Interviewer: What chemical problem does this site pose?

Designer: It mixes oily side chains with charged ones across helices, loops and a short strand, so a binder has to cover nonpolar surface without stranding a charge. The target is D-inositol-3-phosphate glycosyltransferase from a Chitinophagaceae bacterium, and the binder is a nanobody. Every structure and binding effect here is computed, not measured.

Interviewer: The target sequence is: MPKQKIILSLMGKDAYADYVGYKKRKMSSRYLTILTLLIQPFVAYIISKSKNIEKYVWLKKKSVIIPNGIDINRFKPTIVKKNNENKTILFLGDKFNIRKNFKLVEESISLLKEQKINLITPYPSKHETIVSYMNSCDILVFPSFMEGSPNVIKEAMACNCPIVATNVGDIEWLFGGEPGCYLADFTSKDFAKKIEYALRFAEIHKKTNGRNRLIELGLDSDTVAKKIINIYKKLLNNNENLD

The starting nanobody is: QVQLQESGGGLVQAGGSLRLSCAASGGRLSIYTMAWFRQAPGKAREFAAGISPSGGSTDYEDSVKGRFTISRDNAKNTMYLQMNSLKPEDTAVYYCAATLLLLGSGGANEVLYDYWGKGTQVTVSS

Backbone model:
């Protein structure tokens, strides 16, 4: 009965590592789209990383959403001395990817009255470099048009980095009203206003409490992995009908 | 770790109404997906209703849809189940349950829930 012993994880690094051992999935994601569609009738559950990804699950009663966990030992607040007085705004992602909506950042910065803005746009970047940017910048901006459960947001929260983001995917739930984390609409006027709020917050408070929020939600990678393991154990150890 | 306690159960005549409460201590309900499960005598425990952390999304088992309403008041750290037009078939122990998972339409499986109350008896007489 293969359907009761197979759990399919859609686009989930941490879930895949617990099921088959930790490995990068660079090559497997090219082939998994077609295989994922064909194998769905034969699996017990389908784990999606976000509600947007769950749309591709045609057997909805088998669907559960488990966001990617974040390595909070790697992404953590560190002490960083500032070398200048400029306000530093961090944008992560490919500036030429329309979905990342870098144009909104450019338009919004042109509306700011603050004269000493240093916009940094490192791409591509290694995780260790990203942690350094998140700890040294004043704010992170995330103007994407569409996301599931964006890792950049969770990583920045784990570093207590102030954030301005468009309200896409699960970002509103991730923030939960955390001071220093701001939701903006897609207009440059509102996004710029939220940047001003975030820069003022960073000047006064430096850091958010986003790390504690992330941990409270159970989105550290160890907690996510334990949850997935517990789901597997319960499915293997009982005689409940999953169909 | 959050602890859950149900209340509001009891005996009611068919066609009547009850409101169940699930109070939480040791944690904030606002981060959890919550659900009510019920177990009739001699039967497996089954999903009745579920609600997202914000309260913005709800789901119901077909047999209770239109009669039961799940809600939450995160400020009071409490979840509710309003049960109207009760039938003898609704007789069961009702359990509240919680998970940190964000559940889509597939949130009906009890294996997904980590924290459980001890249950409250609902008896519907004919």
């Amino acid at each position: 009965m293969p359907k009761q012993k197979i759990i399919l994880s859609l686009m989930g690094k941490d879930a895949y590592a617990d099921y088959v051992g930790y490995k990068k999935r660079k090559m497997s994601s090219r082939y998994l789209t077609i295989l994922t569609l064909l194998i769905q009738p034969f699996v017990a559950y389908i784990i999606s990383k976000s509600k947007n990804i769950e749309k591709y699950v045609w057997l909805k009663k088998k669907s559960v959403i488990i966001p990617n966990g974040i390595d909070i030992n790697r992404f953590k607040p560190t002490i960083v001395k500032k070398n200048n007085e400029n306000k530093t705004i961090l944008f992560l992602g490919d500036k030429f990817n329309i979905r990342k909506n870098f144009k909104l950042v450019e338009e919004s910065i042109s509306l700011l009255k603050e004269q000493k803005i240093n916009l940094i746009t490192p791409y591509p970047s290694k995780h260790e470099t990203i942690v350094s940017y998140m700890n040294s910048c004043d704010i992170l901006v995330f103007p994407s048009f569409m996301e599931g459960s964006p890792n950049v947001i969770k990583e920045a929260m784990a570093c207590n980095c102030p954030i301005v983001a468009t309200n896409v995917g699960d970002i509103e739930w991730l923030f939960g009203g955390e001071p220093g984390c701001y939701l903006a609409d897609f207009t440059s006027k509102d996004f710029a206003k939220k940047i001003e709020y975030a820069l003022r917050f960073a000047e006064i408070h430096k850091k958010t409490n986003g790390r504690n929020r992330l941990i409270e939600l159970g989105l550290d990678s160890d907690t996510v992995a334990k949850k997935i393991i517990n789901i597997y154990k319960k499915l293997l150890n009982n005689n409940e009908n999953l169909d | 770790q959050v602890q859950l306690q149900e209340s509001g159960g009891g005996l009611v005549q068919a066609g009547g109404s009850l409101r169940l409460s699930c109070a939480a201590s040791g944690g904030r309900l606002s981060i959890y997906t919550m659900a009510w499960f019920r177990q009739a005598p001699g039967k497996a425990r089954e999903f009745a209703a579920g609600i997202s952390p914000s309260g913005g999304s709800t789901d119901y088992e077909d047999s209770v849809k239109g009669r039961f309403t799940i809600s939450r008041d995160n400020a009071k750290n409490t979840m509710y189940l309003q049960m109207n037009s009760l039938k003898p078939e609704d007789t069961a122990v009702y359990y509240c349950a919680a998970t940190l998972l964000l559940l889509g339409s597939g949130g009906a499986n009890e294996v997904l829930y980590d924290y459980w109350g001890k249950g409250t008896q609902v008896t519907v007489s004919s």

With each chain numbered sequentially, how do they meet?

Designer: Mostly through CDR3, whose leucines lie against target V64, I66, W173, L217, K227 and I231. In CDR1, I31 rests on target E216 and L217.

Interviewer: Would P53A in CDR2, with L102F and S105T in CDR3, leave binding unaffected?

Designer: No, predicted binding rises, and this becomes the working design. The pose shifts. Position 102 leaves target I65 and W173 for V64, I66 and K227, while binder L103 takes over those contacts, including the backbone hydrogen bond to I65. A53 only grazes W173, T105 has no stable partner, and binder S57 and T99 gain hydrogen bonds to target K51 and K227. The rearrangement may matter more than any single mutation.

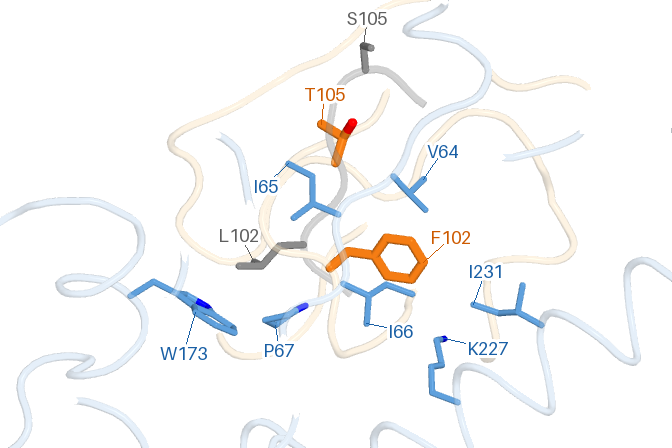
L102F and S105T near target V64, I65, I66 and K227, with old side chains gray, new ones orange and target residues blue. These views use one predicted model apiece and draw its polar contacts as dashes; the text counts only contacts that most of the models share.

Interviewer: Do F102W and L103K impair binding?

Designer: Yes, the prediction is worse. The pose moves again, with W102 occupying L103's patch on target I65, P67, D170 and W173. K103 finds no lasting contact; a charged tip probably suits that largely nonpolar patch poorly.

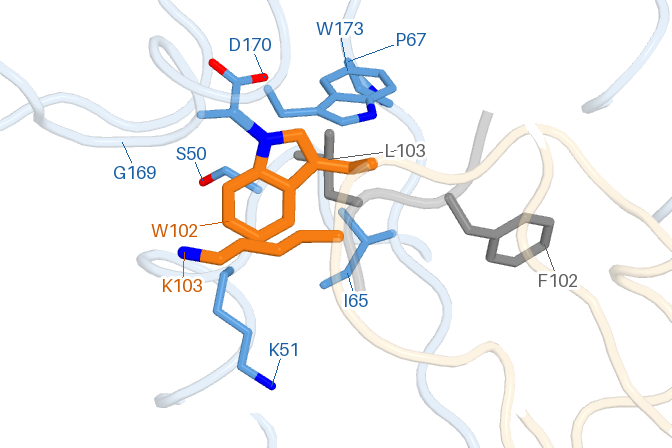
F102W and L103K beside target I65, P67, D170 and W173.

Interviewer: What do F102Y and V111E, both in CDR3, do to binding?

Designer: They weaken predicted binding greatly, leaving no reliable pose. F102 lies on target V64, I66 and K227, and V111 on K234 and L235. Adding a hydroxyl and a charge at these greasy contacts may be costly, though I can't divide the blame.

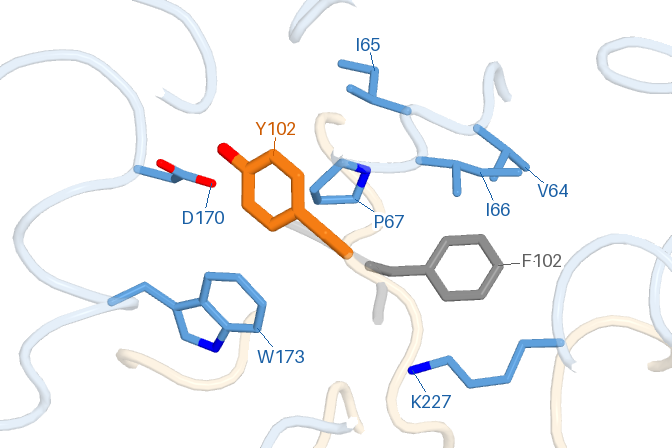
F102Y with target V64, I66 and K227.

Interviewer: Imagine the working design with R28T in CDR1, plus F102L and T105S. How would its affinity compare?

Designer: Predicted affinity is much lower. T28 loses the arginine's salt bridge to target E216, L102 only brushes I65 and W173, and binder L103 loses its backbone bond to I65. S105 merely skims target K51. Two likely anchors go at once.

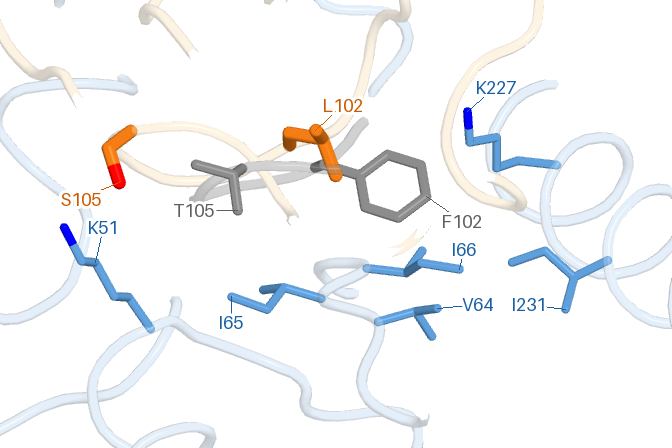
F102L and T105S near target K51, V64, I65 and I66.

Interviewer: Would the mutant with S57T in CDR2 and L103F be a stronger or weaker candidate?

Designer: Weaker, the model suggests. T57 drops the hydrogen bond to target K51. F103 still touches I65 but loses the backbone bond and the packing on P67, D170 and W173. A rigid ring may fit there less well than leucine.

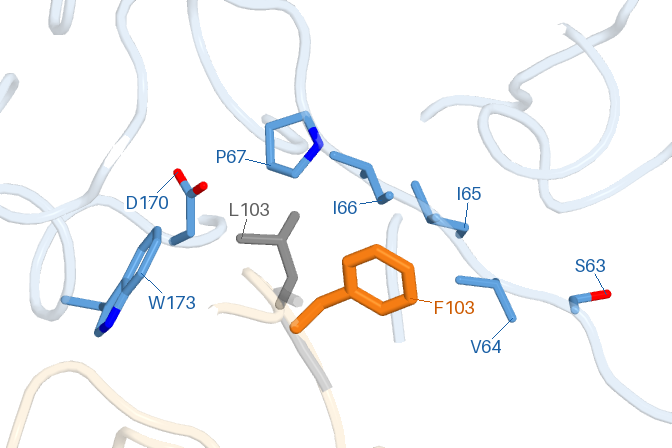
L103F beside target I65, P67, D170 and W173.

Interviewer: Is it true that V111D and Y113F in CDR3 would leave binding unaffected?

Designer: No, predicted binding drops sharply, and the pose is uncertain. Y113 hardly reaches target K234, whereas V111 packs on K234 and L235 and bonds to K234 through its backbone. I suspect the aspartate: an acid beside a lysine sounds attractive, but it replaces nonpolar contact.

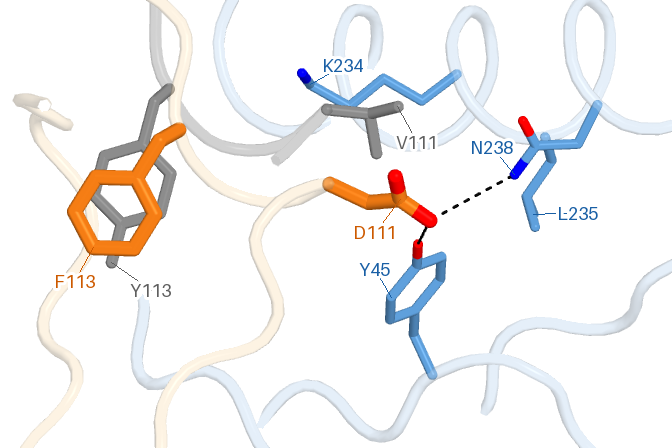
V111D and Y113F near target K234, L235 and N238.

Interviewer: Do I31L in CDR1 and S54L in CDR2 impair binding?

Designer: Yes, modelled binding is impaired. L54 rests on target W173, which the serine only grazed, but L31 keeps just E216 and loses L217. Isoleucine's branching may fit that helix better, and the added contact apparently doesn't compensate.

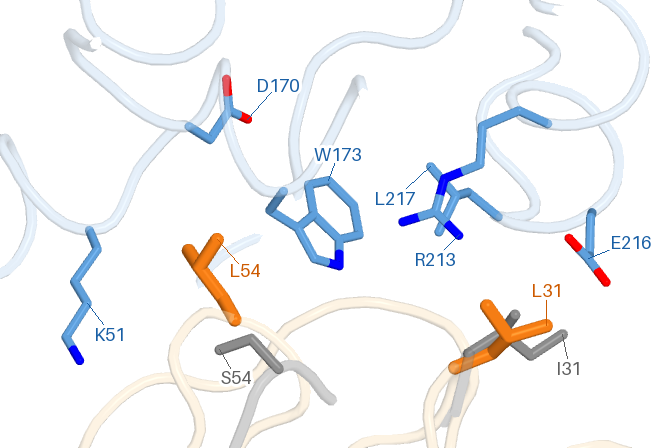
I31L and S54L with target W173, E216 and L217.

Interviewer: What do L101Y, L103Y and Y113K do to binding?

Designer: They weaken it severely in the prediction, and no convincing pose emerges. L101 nestles among target G218, L219, T223, V224 and K227, while L103 covers the patch around I65. Tyrosines may be too bulky for those places. Y113 has little contact to lose, though its lysine replacement could repel target K234.

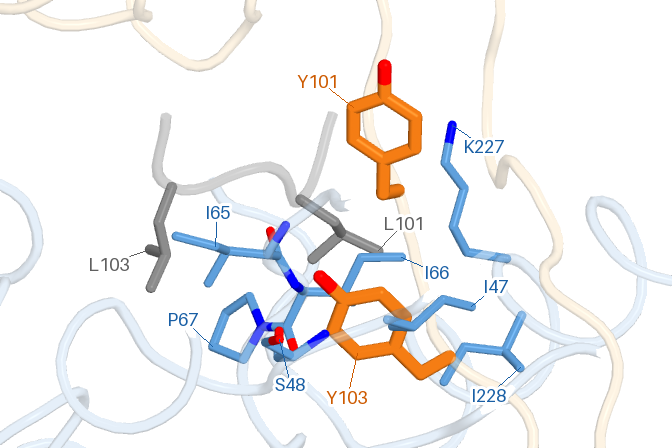
L101Y and L103Y, overlaid on the working design's pose, near target I65, I66, P67 and K227.

Interviewer: Imagine a mutant differing only by I31R and V111Y. How would its affinity compare?

Designer: Computed affinity is far lower, without a dependable pose. Both mutations replace compact, branched side chains. Arginine might reach target E216, but it also brings charge near R213, and tyrosine may crowd K234 and L235.

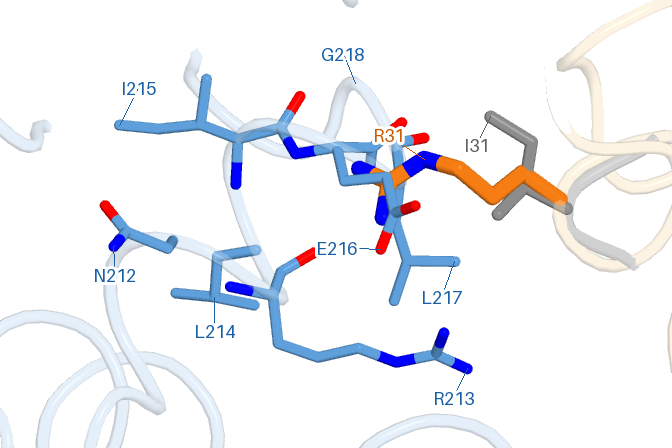
I31R, overlaid on the working design's pose, beside target R213, E216 and L217.

Interviewer: Would R28F with L112A in CDR3 make a stronger or weaker candidate?

Designer: Much weaker, by prediction, and the binder has no clear placement. Phenylalanine cannot keep R28's salt bridge to target E216. Alanine could keep L112's backbone bond to K227, but is probably too short to cover I231.

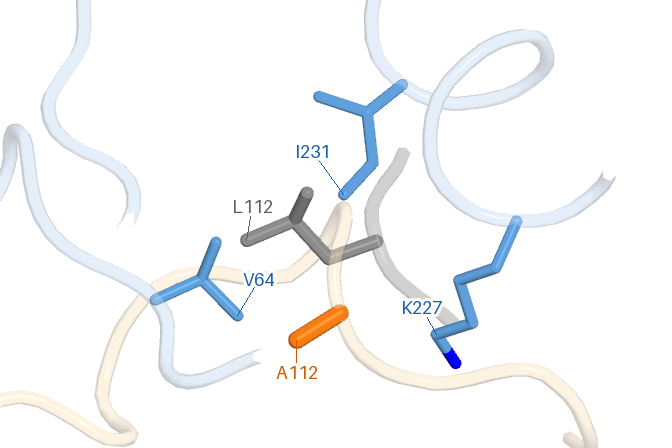
L112A with target V64, K227 and I231.

Interviewer: Would T99S and F102L in CDR3 leave binding unaffected?

Designer: No, predicted binding rises, and both enter the working design. S99 keeps the hydrogen bond to target K227, and L102 stays on I66 and K227. Binder L100 and L112 regain target L217 and V64, although S57 loses its bond to K51 and D114 its salt bridge to K234. Smaller side chains may let the loop settle. F102L also appears in the poor R28T mutant, so its company evidently matters.

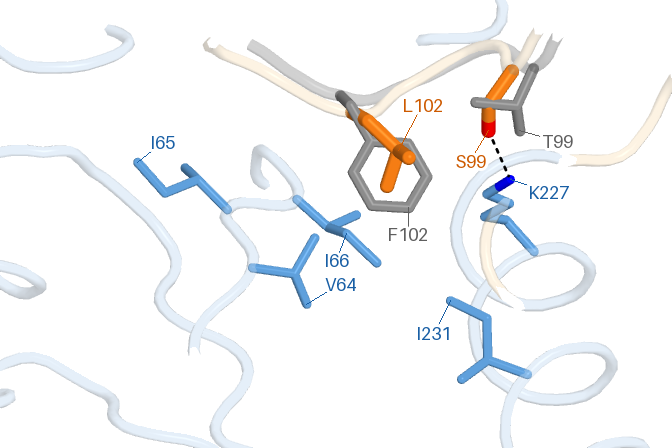
F102L and T99S near target V64, I66 and K227.

Interviewer: Do L100F and N109S in CDR3 impair binding?

Designer: No, they improve predicted binding, and both are carried forward. Position 100 trades target L217 for packing on T223 and K227, keeping its backbone bond to K227, while binder L102 loses touch with that lysine. S109 packs and hydrogen-bonds with target Y45, as asparagine does. The ring lying along lysine's hydrocarbon stem is a plausible gain, but neither mutation is tested alone.

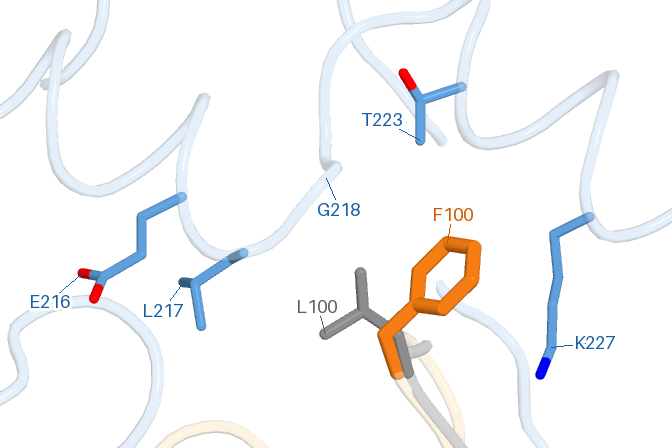
L100F with target L217, T223 and K227.

Interviewer: What do L102D and L103F do to binding?

Designer: They weaken it drastically in the model, with no trustworthy pose. Aspartate puts a charge where leucine meets target V64, and phenylalanine again replaces the leucine bridging I65, P67, D170 and W173. Either could be disruptive.

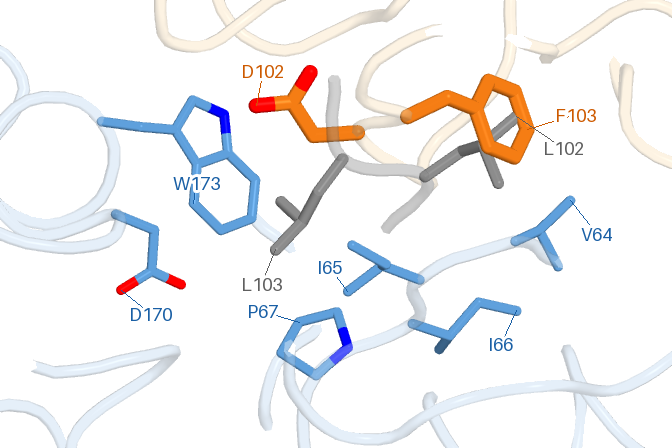
L102D and L103F, overlaid on the working design's pose, beside target V64, I65, P67 and W173.

Interviewer: Imagine only T105S and A108G in CDR3. How would affinity compare?

Designer: Predicted affinity is comparable, so the working design stays. Neither position holds the target before or after. Binder S109 lets go of target Y45 and L101 picks up P67, with little net effect. This hints that T105S isn't the problem in the R28T mutant.

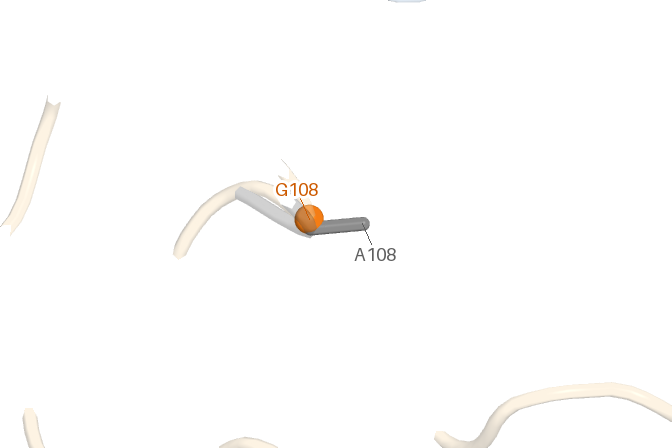
A108G, with no target residue close enough to draw.

Interviewer: Would R28K with G56S in CDR2 make a stronger or weaker candidate?

Designer: Neither; it is predicted to be about equivalent and isn't kept. Lysine preserves the salt bridge to target E216, and position 56 stays out of contact. Since the threonine and phenylalanine mutants fare badly, positive charge looks like what matters at 28.

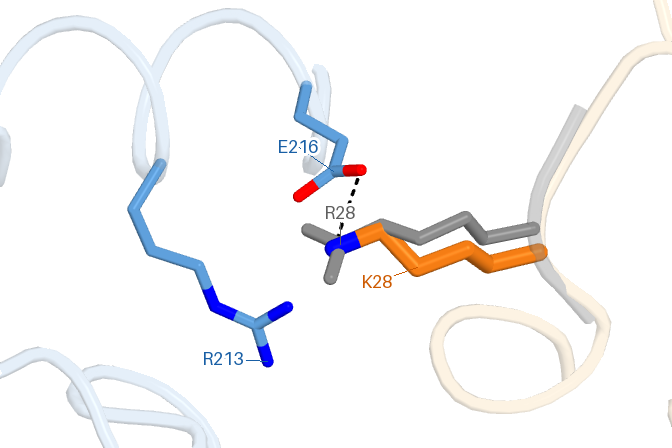
R28K beside target R213 and E216.

Interviewer: Which design comes out best overall?

Designer: The one carrying P53A, T99S, L100F, S105T and N109S, with leucine restored at 102. It is predicted to bind far better than the start, although its interface is only moderately certain.

Its sequence is: QVQLQESGGGLVQAGGSLRLSCAASGGRLSIYTMAWFRQAPGKAREFAAGISASGGSTDYEDSVKGRFTISRDNAKNTMYLQMNSLKPEDTAVYYCAASFLLLGTGGASEVLYDYWGKGTQVTVSS

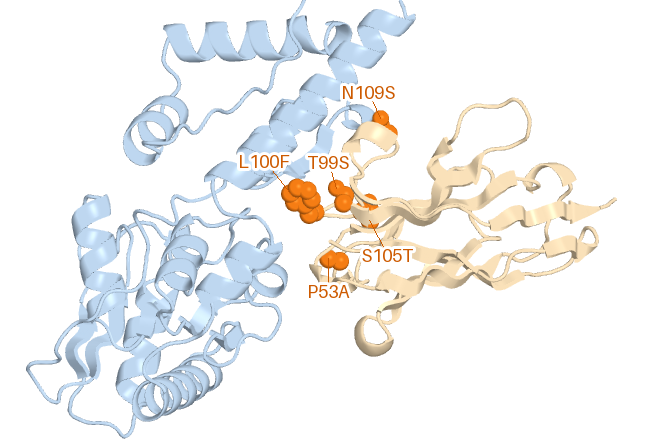
The whole final complex, with the target pale blue, the binder pale orange and side chains that differ from the start as orange spheres.

Interviewer: What does this target want from a binder?

Designer: The predictions favor a nonpolar CDR3 gathered around target K227 and the V64 to I66 strand. That means phenylalanine at 100, leucines at 101, 103 and 112, leucine or phenylalanine at 102, and valine at 111, with L103's backbone bonded to target I65. Binder S99 and D114 give K227 a hydrogen bond and a salt bridge. In CDR1, they favor a positive charge at 28 for target E216 and isoleucine at 31 for L217.

Because mutations come in groups, individual blame is inferred. Still, the predictions argue against charges at 31, 102, 103 or 111, aromatic rings at 101, 103 or 111, shortening L112, and removing the charge at 28.